# Fitting a helical minibinder to a GSKIP domain

The surface covered by this binder combines a loop bearing a phenylalanine and an arginine with a neighbouring helical face, where leucines lie beside acidic residues. It belongs to a GSKIP domain-containing protein from Bacteroidota. The structures and effects on binding described here are a prediction model's presumably reasonable guesses, and none has been measured.

Target sequence: MRVVKEIPHFRFKITVFSWNNKYIIKIEDAHLEQSFKIDSTEVAGLDELEAMLTEDFLLSVLKRFSEMGKDFADSYRNRYANLNKS

Starting binder, 91 residues: HQALSEAELERIIRILERIIRILQRIQEAMERERARLAREARASGAGAEEAAERLEIADSFYFALLRIMNIVSEIALEFRQRLRRRRRQQQ

Predicted structure:
Amino acid sequence: MRVVKEIPHFRFKITVFSWNNKYIIKIEDAHLEQSFKIDSTEVAGLDELEAMLTEDFLLSVLKRFSEMGKDFADSYRNRYANLNKS
Amino acid sequence: HQALSEAELERIIRILERIIRILQRIQEAMERERARLAREARASGAGAEEAAERLEIADSFYFALLRIMNIVSEIALEFRQRLRRRRRQQQ
């Protein structure tokens, strides 16, 4: 797996990798991450790939991170008693 | 309310992004403190119970901070989208 670009962003750490004829977009937020894979033949290049990272898309990414963060925090607090999820 | 000018939108975005950077620095500091308290809470000794209590309080503040940072980030992304639409309309 090879880093082909780091995309600056005010909120997220965004890294594009190349691996097995795919681009992998990794978006990191603290201890959480989301990864998106696309076949390298489905985009003309990195510019087209970056154009997919719109504000609307990143708002959706943020919503998922908010949900993931809550669920993980709940699981962390309940790890010892693992029989009760509330 | 009156529509915001491009200059006002840009200023608001810069302020929100600076706030987010400050919150991220606070988040990192809280992660270090929470890690320290977790180690103390697992250790044998007289201070473990107190460390566990302090960790519970620290966890509450930490997750509240994450929620606040996400709210500010959502607002920043929405304002960035408004700015982009404004610039397209002026072409």

The binder's first helix meets target Phe10 and Arg11 through positions 17, 20 and 24. Its second helix, which holds all the positions discussed from 55 onward, runs past the same loop and along the helical face. Each round mutates the incumbent, the best design so far. Mutated residues always belong to the binder, and target residues are labelled as such.

## Round 1

Asparagine goes in place of Gln27, which grazes target Ala30, and glutamine in place of Ser73, which hydrogen-bonds to target Arg11 and rests against target Leu62.

The variant ranks far lower and is dropped. It cannot be docked with confidence, so there are no new contacts to read. Glutamine may be too long for the space serine occupies.

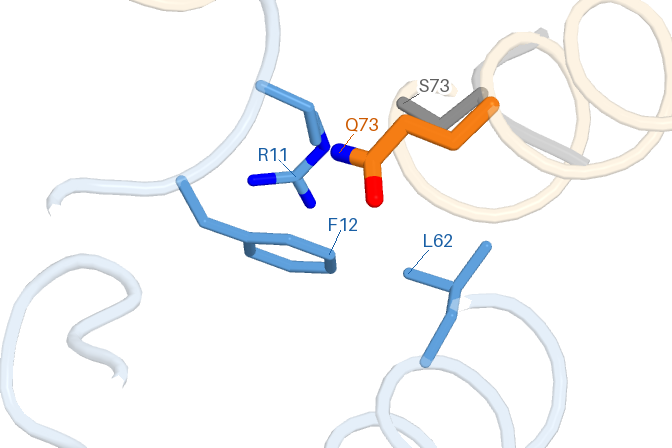
Glutamine in place of Ser73, overlaid on the incumbent's pose, with the old side chain gray, the new one orange and target Arg11, Phe12 and Leu62 blue. Throughout, dashed lines are the polar contacts of just the one model drawn; only those that persist from model to model count as bonds in the text.

## Round 2

This round puts valine in place of Ile20, lysine in place of Leu55, phenylalanine in place of Asn70 and glutamate in place of Ala76. Ile20 and Ala76 touch target Phe10, Leu55 has no regular partner, and Asn70 hydrogen-bonds to target Arg11 and Ser66.

The predicted effect is strongly negative, and no reliable arrangement emerges. Phenylalanine cannot make asparagine's hydrogen bonds, and glutamate brings charge and bulk against an aromatic ring. Either could be responsible.

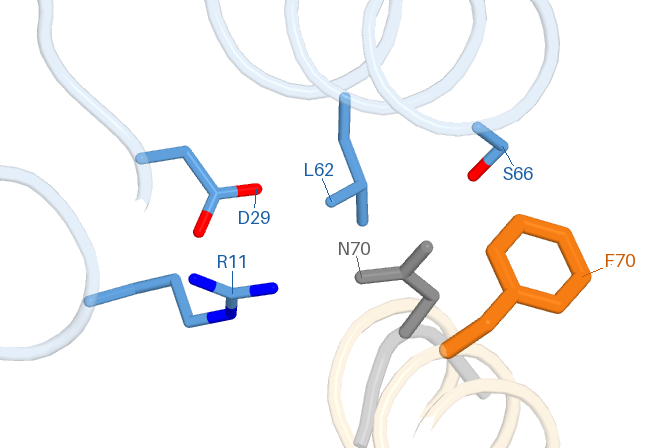
Phenylalanine in place of Asn70, overlaid on the incumbent's pose beside target Arg11, Asp29, Leu62 and Ser66.

## Round 3

Alanine comes in place of Glu17, which lies against target Phe10, and lysine in place of Leu77, which nestles among target Phe10, Leu58 and Leu59.

This design is predicted to bind far more weakly, and its placement becomes uncertain. A plausible cause is the cost of burying lysine's charge in a hydrophobic patch, though losing Glu17 may contribute.

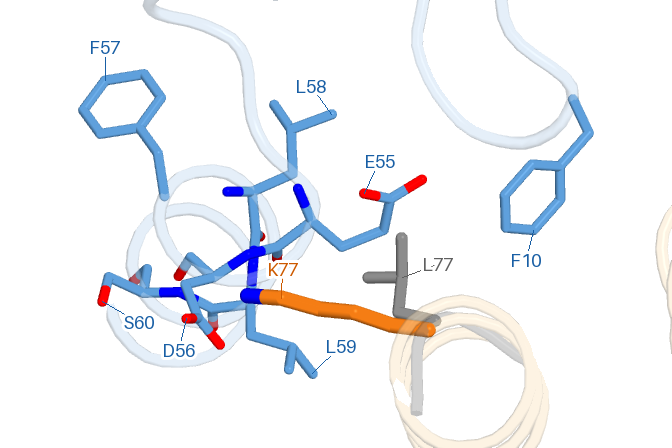
Lysine in place of Leu77, overlaid on the incumbent's pose near target Phe10, Glu55, Leu58 and Leu59.

## Round 4

The mutations are glutamate in place of Gln24, which hydrogen-bonds to the backbone of target Arg11, and valine in place of Leu66, which brushes target His31.

The ranking hardly moves, so the starting design stays. Glu24 loses the hydrogen bond and Val66 has no lasting contact, suggesting that neither original interaction is essential.

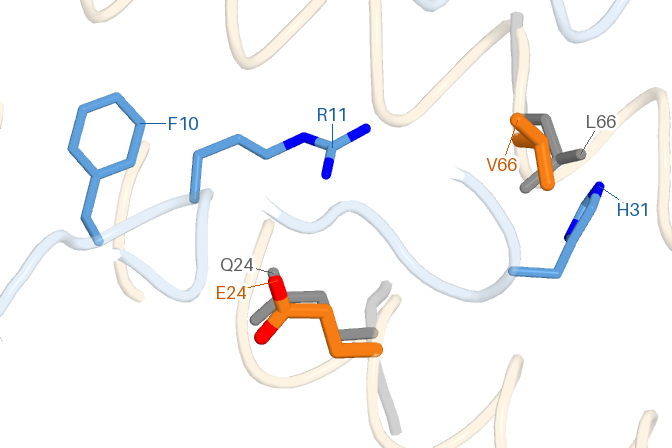
Glutamate in place of Gln24 and valine in place of Leu66, with target Phe10, Arg11 and His31.

## Round 5

Threonine goes in place of both Asp59, which touches target Tyr76, and Ser73, which sits against target Arg11 and Leu62.

The modelled interface improves, and both mutations are carried forward. Thr59 still meets the tyrosine. Thr73 keeps serine's contacts, including the hydrogen bond, and also reaches target Phe10. Its extra methyl group probably fills a small gap, although the credit cannot be divided between the two mutations.

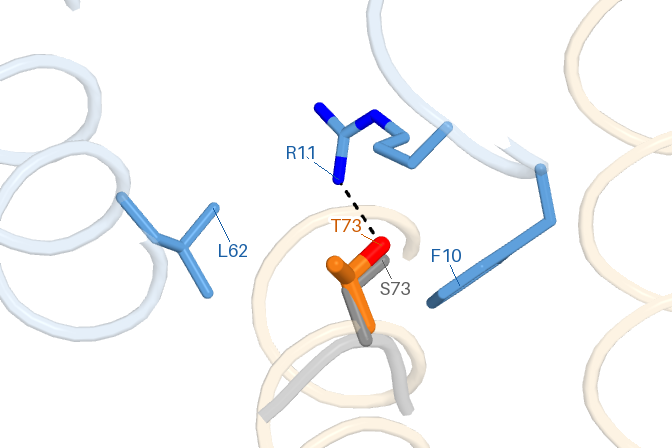
Threonine in place of Ser73, with target Phe10, Arg11 and Leu62.

## Round 6

The variant has leucine in place of Ile20, isoleucine in place of Phe63, aspartate in place of Asn70 and arginine in place of Gln81. Ile20 touches target Phe10, and Phe63 target Ala73. Asn70 hydrogen-bonds to target Arg11 and Ser66, and Gln81 to target Asp56.

Together they are predicted to destabilize the complex severely. Asp70 gains a salt bridge to target Arg11, but Arg81 only skims target Glu55, and binder Thr59 leaves target Tyr76. Poorer packing toward both ends of the second helix may outweigh the new charge pair.

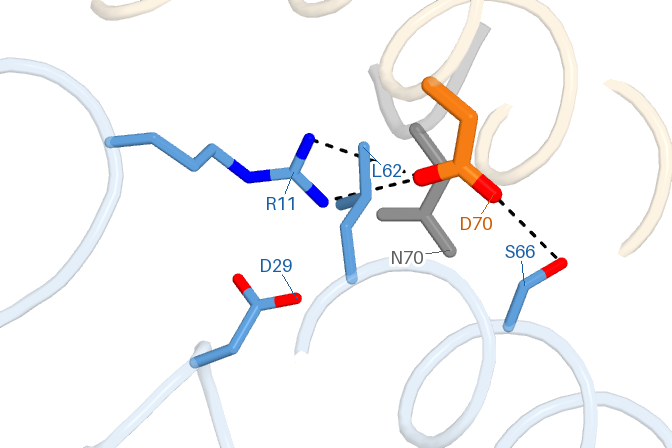
Aspartate in place of Asn70, with target Arg11, Asp29, Leu62 and Ser66.

## Round 7

Lysine goes in place of Gln27, leucine in place of Thr59, valine in place of Leu77 and tyrosine in place of Arg80. Gln27 grazes target Ala30, Thr59 meets target Tyr76, Leu77 fills the hydrophobic patch, and Arg80 lies along target Phe10 and Glu55.

The design ranks much lower, with no trustworthy docking. Valine may be too short for the patch, and tyrosine lacks arginine's attraction to the nearby acid.

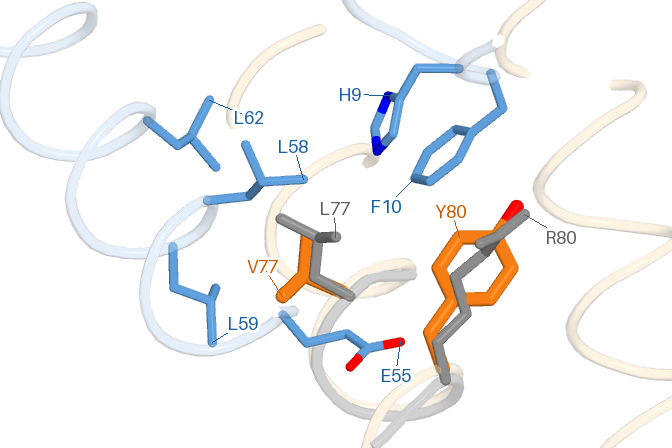
Valine in place of Leu77 and tyrosine in place of Arg80, overlaid on the incumbent's pose near target Phe10, Glu55, Leu58 and Leu59.

## Round 8

Aspartate comes in place of binder Glu56, which just reaches target Tyr80, and isoleucine in place of Gln81, which touches target Glu55 and hydrogen-bonds to target Asp56.

The predicted effect is positive, making this the incumbent. Binder Asp56 forms a salt bridge with target Arg79. Ile81 gives up the hydrogen bond but stays against target Glu55, while binder Arg84 gains a salt bridge to target Asp56. Binder Leu66 and Leu77 also add contacts, so the benefit may come from a closer fit along the helix.

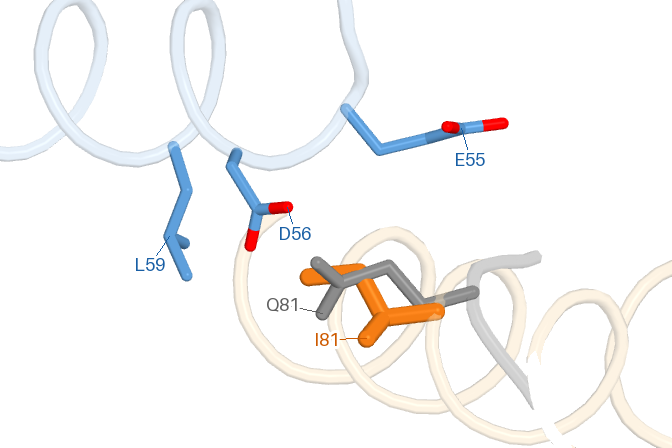
Isoleucine in place of Gln81, with target Glu55, Asp56 and Leu59.

## Round 9

This round tries serine in place of Leu23, which has no regular target partner, and aspartate in place of Asn70, which hydrogen-bonds to target Arg11 and Ser66.

The predicted effect is neutral, and neither is kept. Asp70 forms a salt bridge with target Arg11 but sits near target Asp29, so attraction and repulsion may roughly cancel.

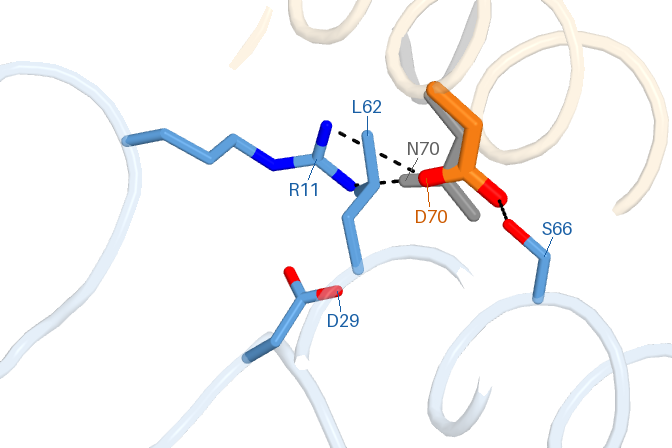
Aspartate in place of Asn70, among target Arg11, Asp29, Leu62 and Ser66.

## Round 10

Isoleucine goes in place of Asn70, the partner of target Arg11 and Ser66, and tryptophan in place of Leu77, which contacts target Phe10, Glu55, Leu58 and Leu59.

The modelled interface deteriorates sharply. Ile70 loses asparagine's hydrogen bonds. Trp77 touches more of the target, yet binder Ala76 parts from target Phe10 and binder Arg80 from target Glu55. The large ring may prop the surfaces apart, gaining contacts at its neighbours' expense.

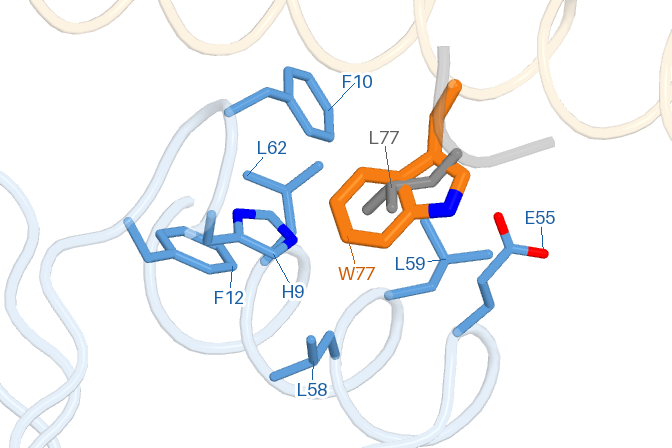
Tryptophan in place of Leu77, with target His9, Phe10, Phe12, Glu55, Leu58, Leu59 and Leu62.

## Round 11

The mutations are glutamate in place of Gln24, glutamate in place of Phe63, methionine in place of Thr73 and valine in place of Ile81. Gln24 and Thr73 hydrogen-bond to target Arg11, Phe63 covers target Ala73 and Tyr76, and Ile81 meets target Glu55.

Binding is predicted to be far weaker, and the binder finds no convincing position. Methionine, like glutamine earlier, may overfill position 73, and a charge at 63 probably suits its largely nonpolar partners poorly.

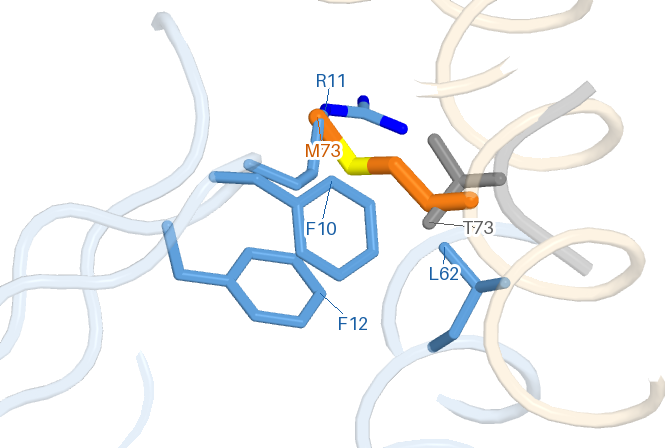
Methionine in place of Thr73, overlaid on the incumbent's pose with target Phe10, Arg11, Phe12 and Leu62.

## Round 12

Valine goes in place of Ile20, arginine in place of Gln27, valine in place of Leu66 and aspartate in place of Asn70. Ile20 touches target Phe10, Leu66 and more faintly Gln27 touch target Ala30, and Asn70 hydrogen-bonds to target Arg11 and Ser66.

The design is predicted to bind more tightly, and all four are kept. Asp70 pairs with target Arg11 and Arg27 with target Asp29, although each also lies near a like charge. Val20 meets target Phe10 and Arg11, while binder Gln24, Thr59 and Val66 lose contacts. Arg27 may offset the repulsion suspected in round 9, but this round does not isolate that effect.

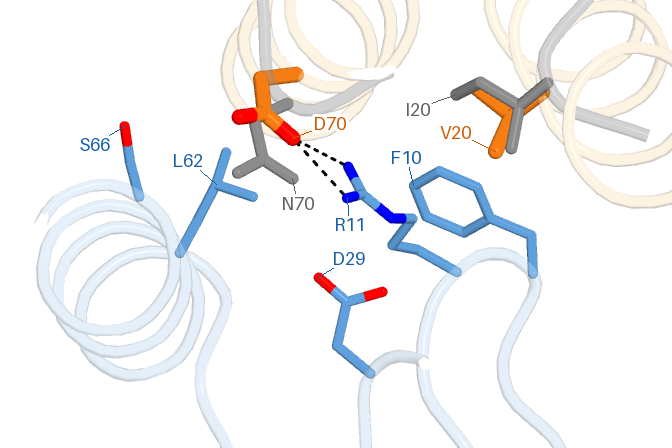
Aspartate in place of Asn70 and valine in place of Ile20, with target Phe10, Arg11, Asp29, Leu62 and Ser66.

## Round 13

The variant carries lysine in place of Glu17, phenylalanine in place of Arg27, serine in place of Glu74 and valine in place of Ile81. The old residues contact target Phe10, Asp29, Leu59 and Glu55, respectively.

It ranks far lower. Lys17 and Val81 keep their partners, Ser74 makes only faint contact, and Phe27 trades the salt bridge for packing against target Ala30. Leaving target Asp29 uncompensated near binder Asp70 may be costly, as may the lost bridge from binder Arg84 to target Asp56.

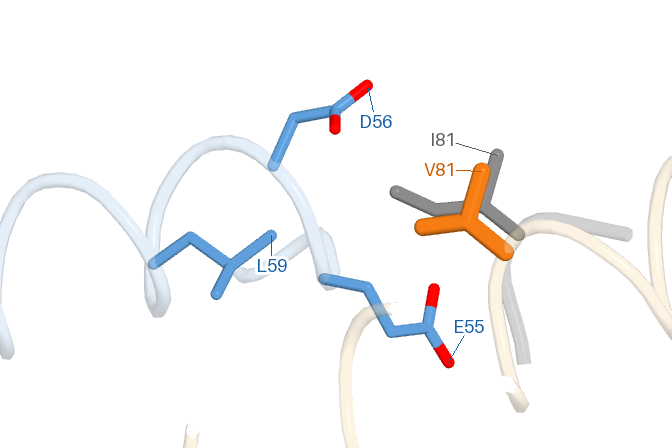
Valine in place of Ile81, with target Glu55, Asp56 and Leu59.

## Round 14

Glycine comes in place of Arg27, leucine in place of Phe63, arginine in place of Glu74 and serine in place of Leu77. The old residues meet target Asp29, Ala73, Leu59 and the hydrophobic patch, respectively.

Predicted binding is about the same, and the incumbent stays. Gly27 loses the salt bridge, and Leu63 keeps its partner. Ser77 hydrogen-bonds to target Glu55, while Arg74 lies across target Leu59 and Leu62. These contacts may compensate, so neither Arg27 nor Leu77 appears indispensable.

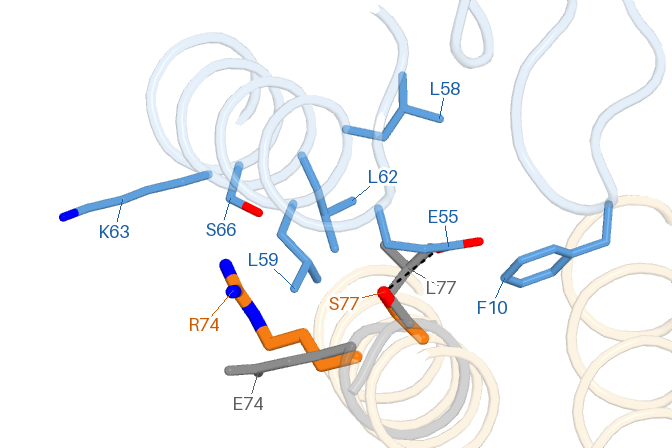
Serine in place of Leu77 and arginine in place of Glu74, near target Phe10, Glu55, Leu58, Leu59 and Leu62.

## Round 15

Serine goes in place of Leu23 and leucine in place of Ser60. Neither old residue consistently touches the target.

The ranking is essentially unchanged, and neither is adopted. The new side chains also stay clear of the target, which likely explains the indifference.

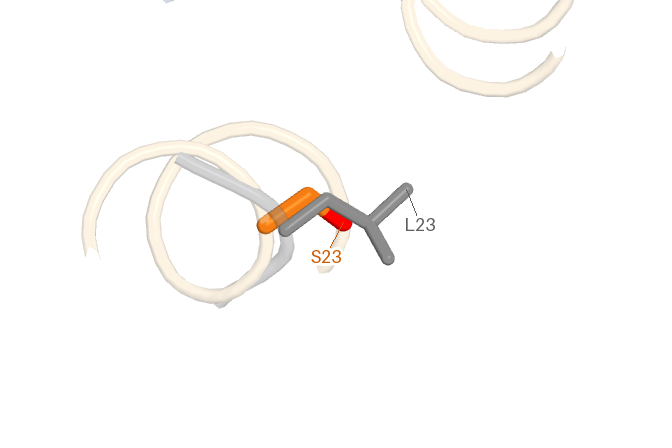
Serine in place of Leu23, with no target residue near enough to draw.

## Round 16

This round puts isoleucine in place of Arg21, which rests on target Phe10, and aspartate in place of Met69, which lies against target Arg11 and hydrogen-bonds to it through the backbone.

The pair is predicted to destabilize the complex. Asp69 adds a salt bridge to target Arg11, but Ile21 scarcely reaches target Phe10. Lost cover over the ring, or the cost of stripping water from aspartate, may exceed the gain.

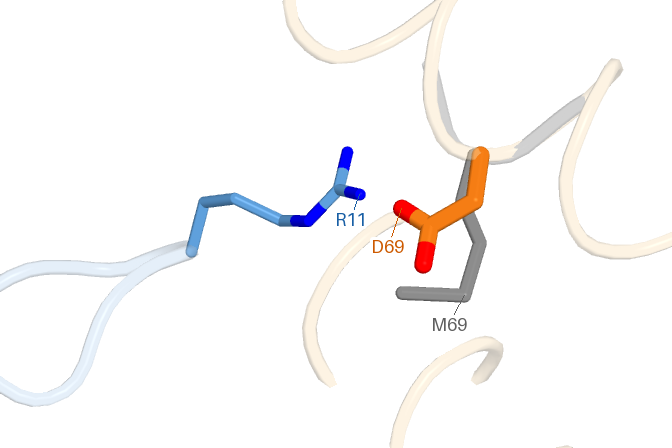
Aspartate in place of Met69, with target Arg11.

## Round 17

The mutations are lysine in place of both Arg34 and Arg86, tyrosine in place of Phe79 and glutamine in place of Ile81. Only Ile81 has a regular partner, target Glu55.

The modelled interface holds level, and the incumbent remains. Gln81 regains its hydrogen bond to target Asp56 as binder Arg84 loses its bridge to that residue, apparently an even trade.

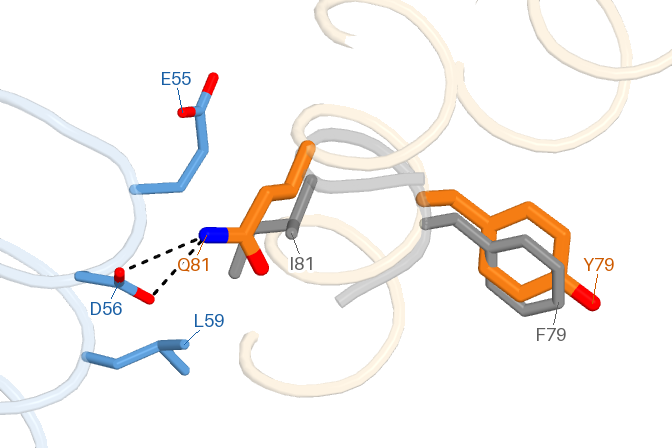
Glutamine in place of Ile81 and tyrosine in place of Phe79, with target Glu55, Asp56 and Leu59.

## Round 18

Leucine goes in place of Ser60 and lysine in place of Ile71, both without lasting target contacts.

The predicted effect is negligible, and neither is retained. Presumably this is because the replacements do not engage the target either.

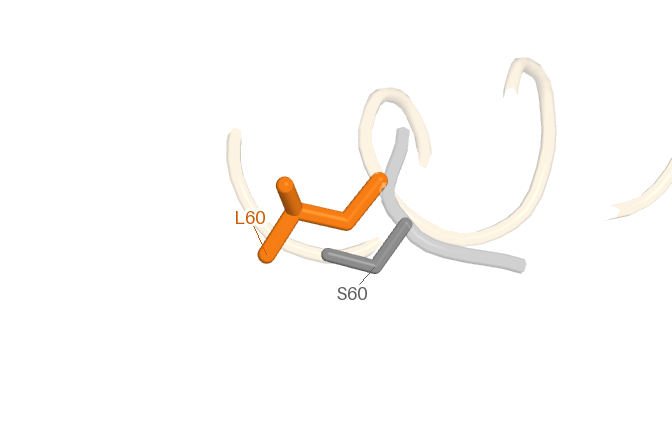
Leucine in place of Ser60, with no target residue close enough to show.

## Round 19

Serine comes in place of Glu17, valine in place of Leu77, tyrosine in place of Arg80 and tryptophan in place of Ile81. The first three old residues touch target Phe10, and the last three target Glu55.

The modelled interface deteriorates greatly. Ser17 keeps its contact, but Val77 no longer reaches target Phe10 or Leu58, and Tyr80 and Trp81 both lose target Glu55. Thinner packing across this end of the site is the likely reason.

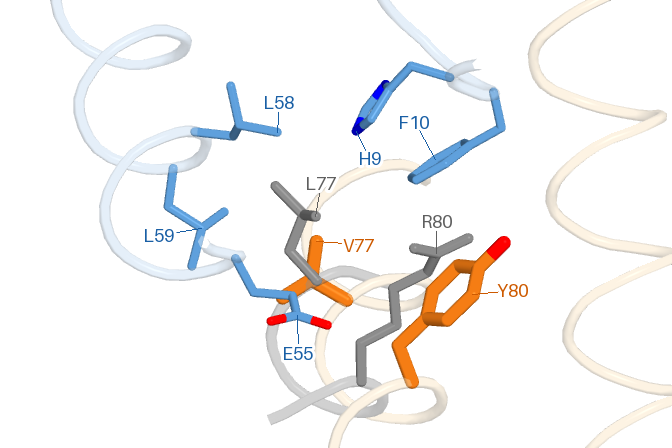
Valine in place of Leu77 and tyrosine in place of Arg80, with target His9, Phe10, Glu55, Leu58 and Leu59.

## What this target wants

The best design is the incumbent from round 12, which ranks far higher than the start and has a confidently predicted interface. It carries Val20, Arg27, Asp56, Thr59, Val66, Asp70, Thr73 and Ile81.

Final binder: HQALSEAELERIIRILERIVRILQRIREAMERERARLAREARASGAGAEEAAERLDIATSFYFALVRIMDIVTEIALEFRIRLRRRRRQQQ

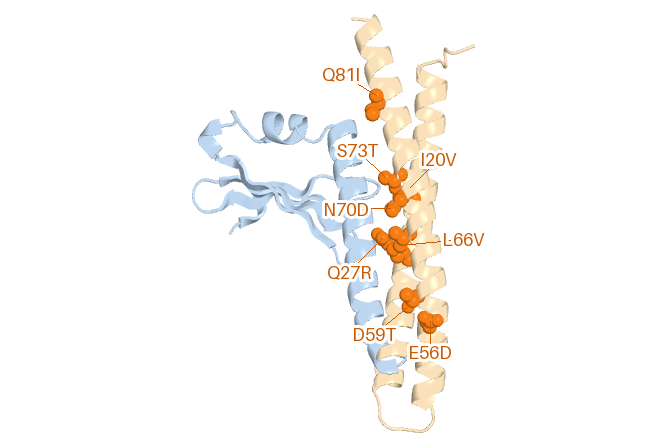
The final complex, with the target pale blue, the binder pale orange and side chains that differ from the start as orange spheres.

The predictions favor surrounding target Phe10 with binder positions 17, 20, 21, 73, 76, 77 and 80, and holding target Arg11 with 69, 70 and 73. Position 73 does best with a small hydroxyl-bearing side chain. Position 70 suits asparagine or aspartate, the latter perhaps helped by arginine at 27 facing target Asp29. Leucine at 77 fits the hydrophobic patch, though serine is tolerated in a variant with arginine at 74. Arginines at 80 and 84 suit the acidic edge, with isoleucine or glutamine at 81.

The predictions disfavor long side chains at 73, hydrophobic ones at 70, glutamate at 76, tyrosine at 80, and lysine, valine or tryptophan at 77. Every variant replacing Glu17 also ranks far lower. Because the mutations come in groups, these preferences are inferences, but they suggest that an added salt bridge is worth little if the packing around it suffers.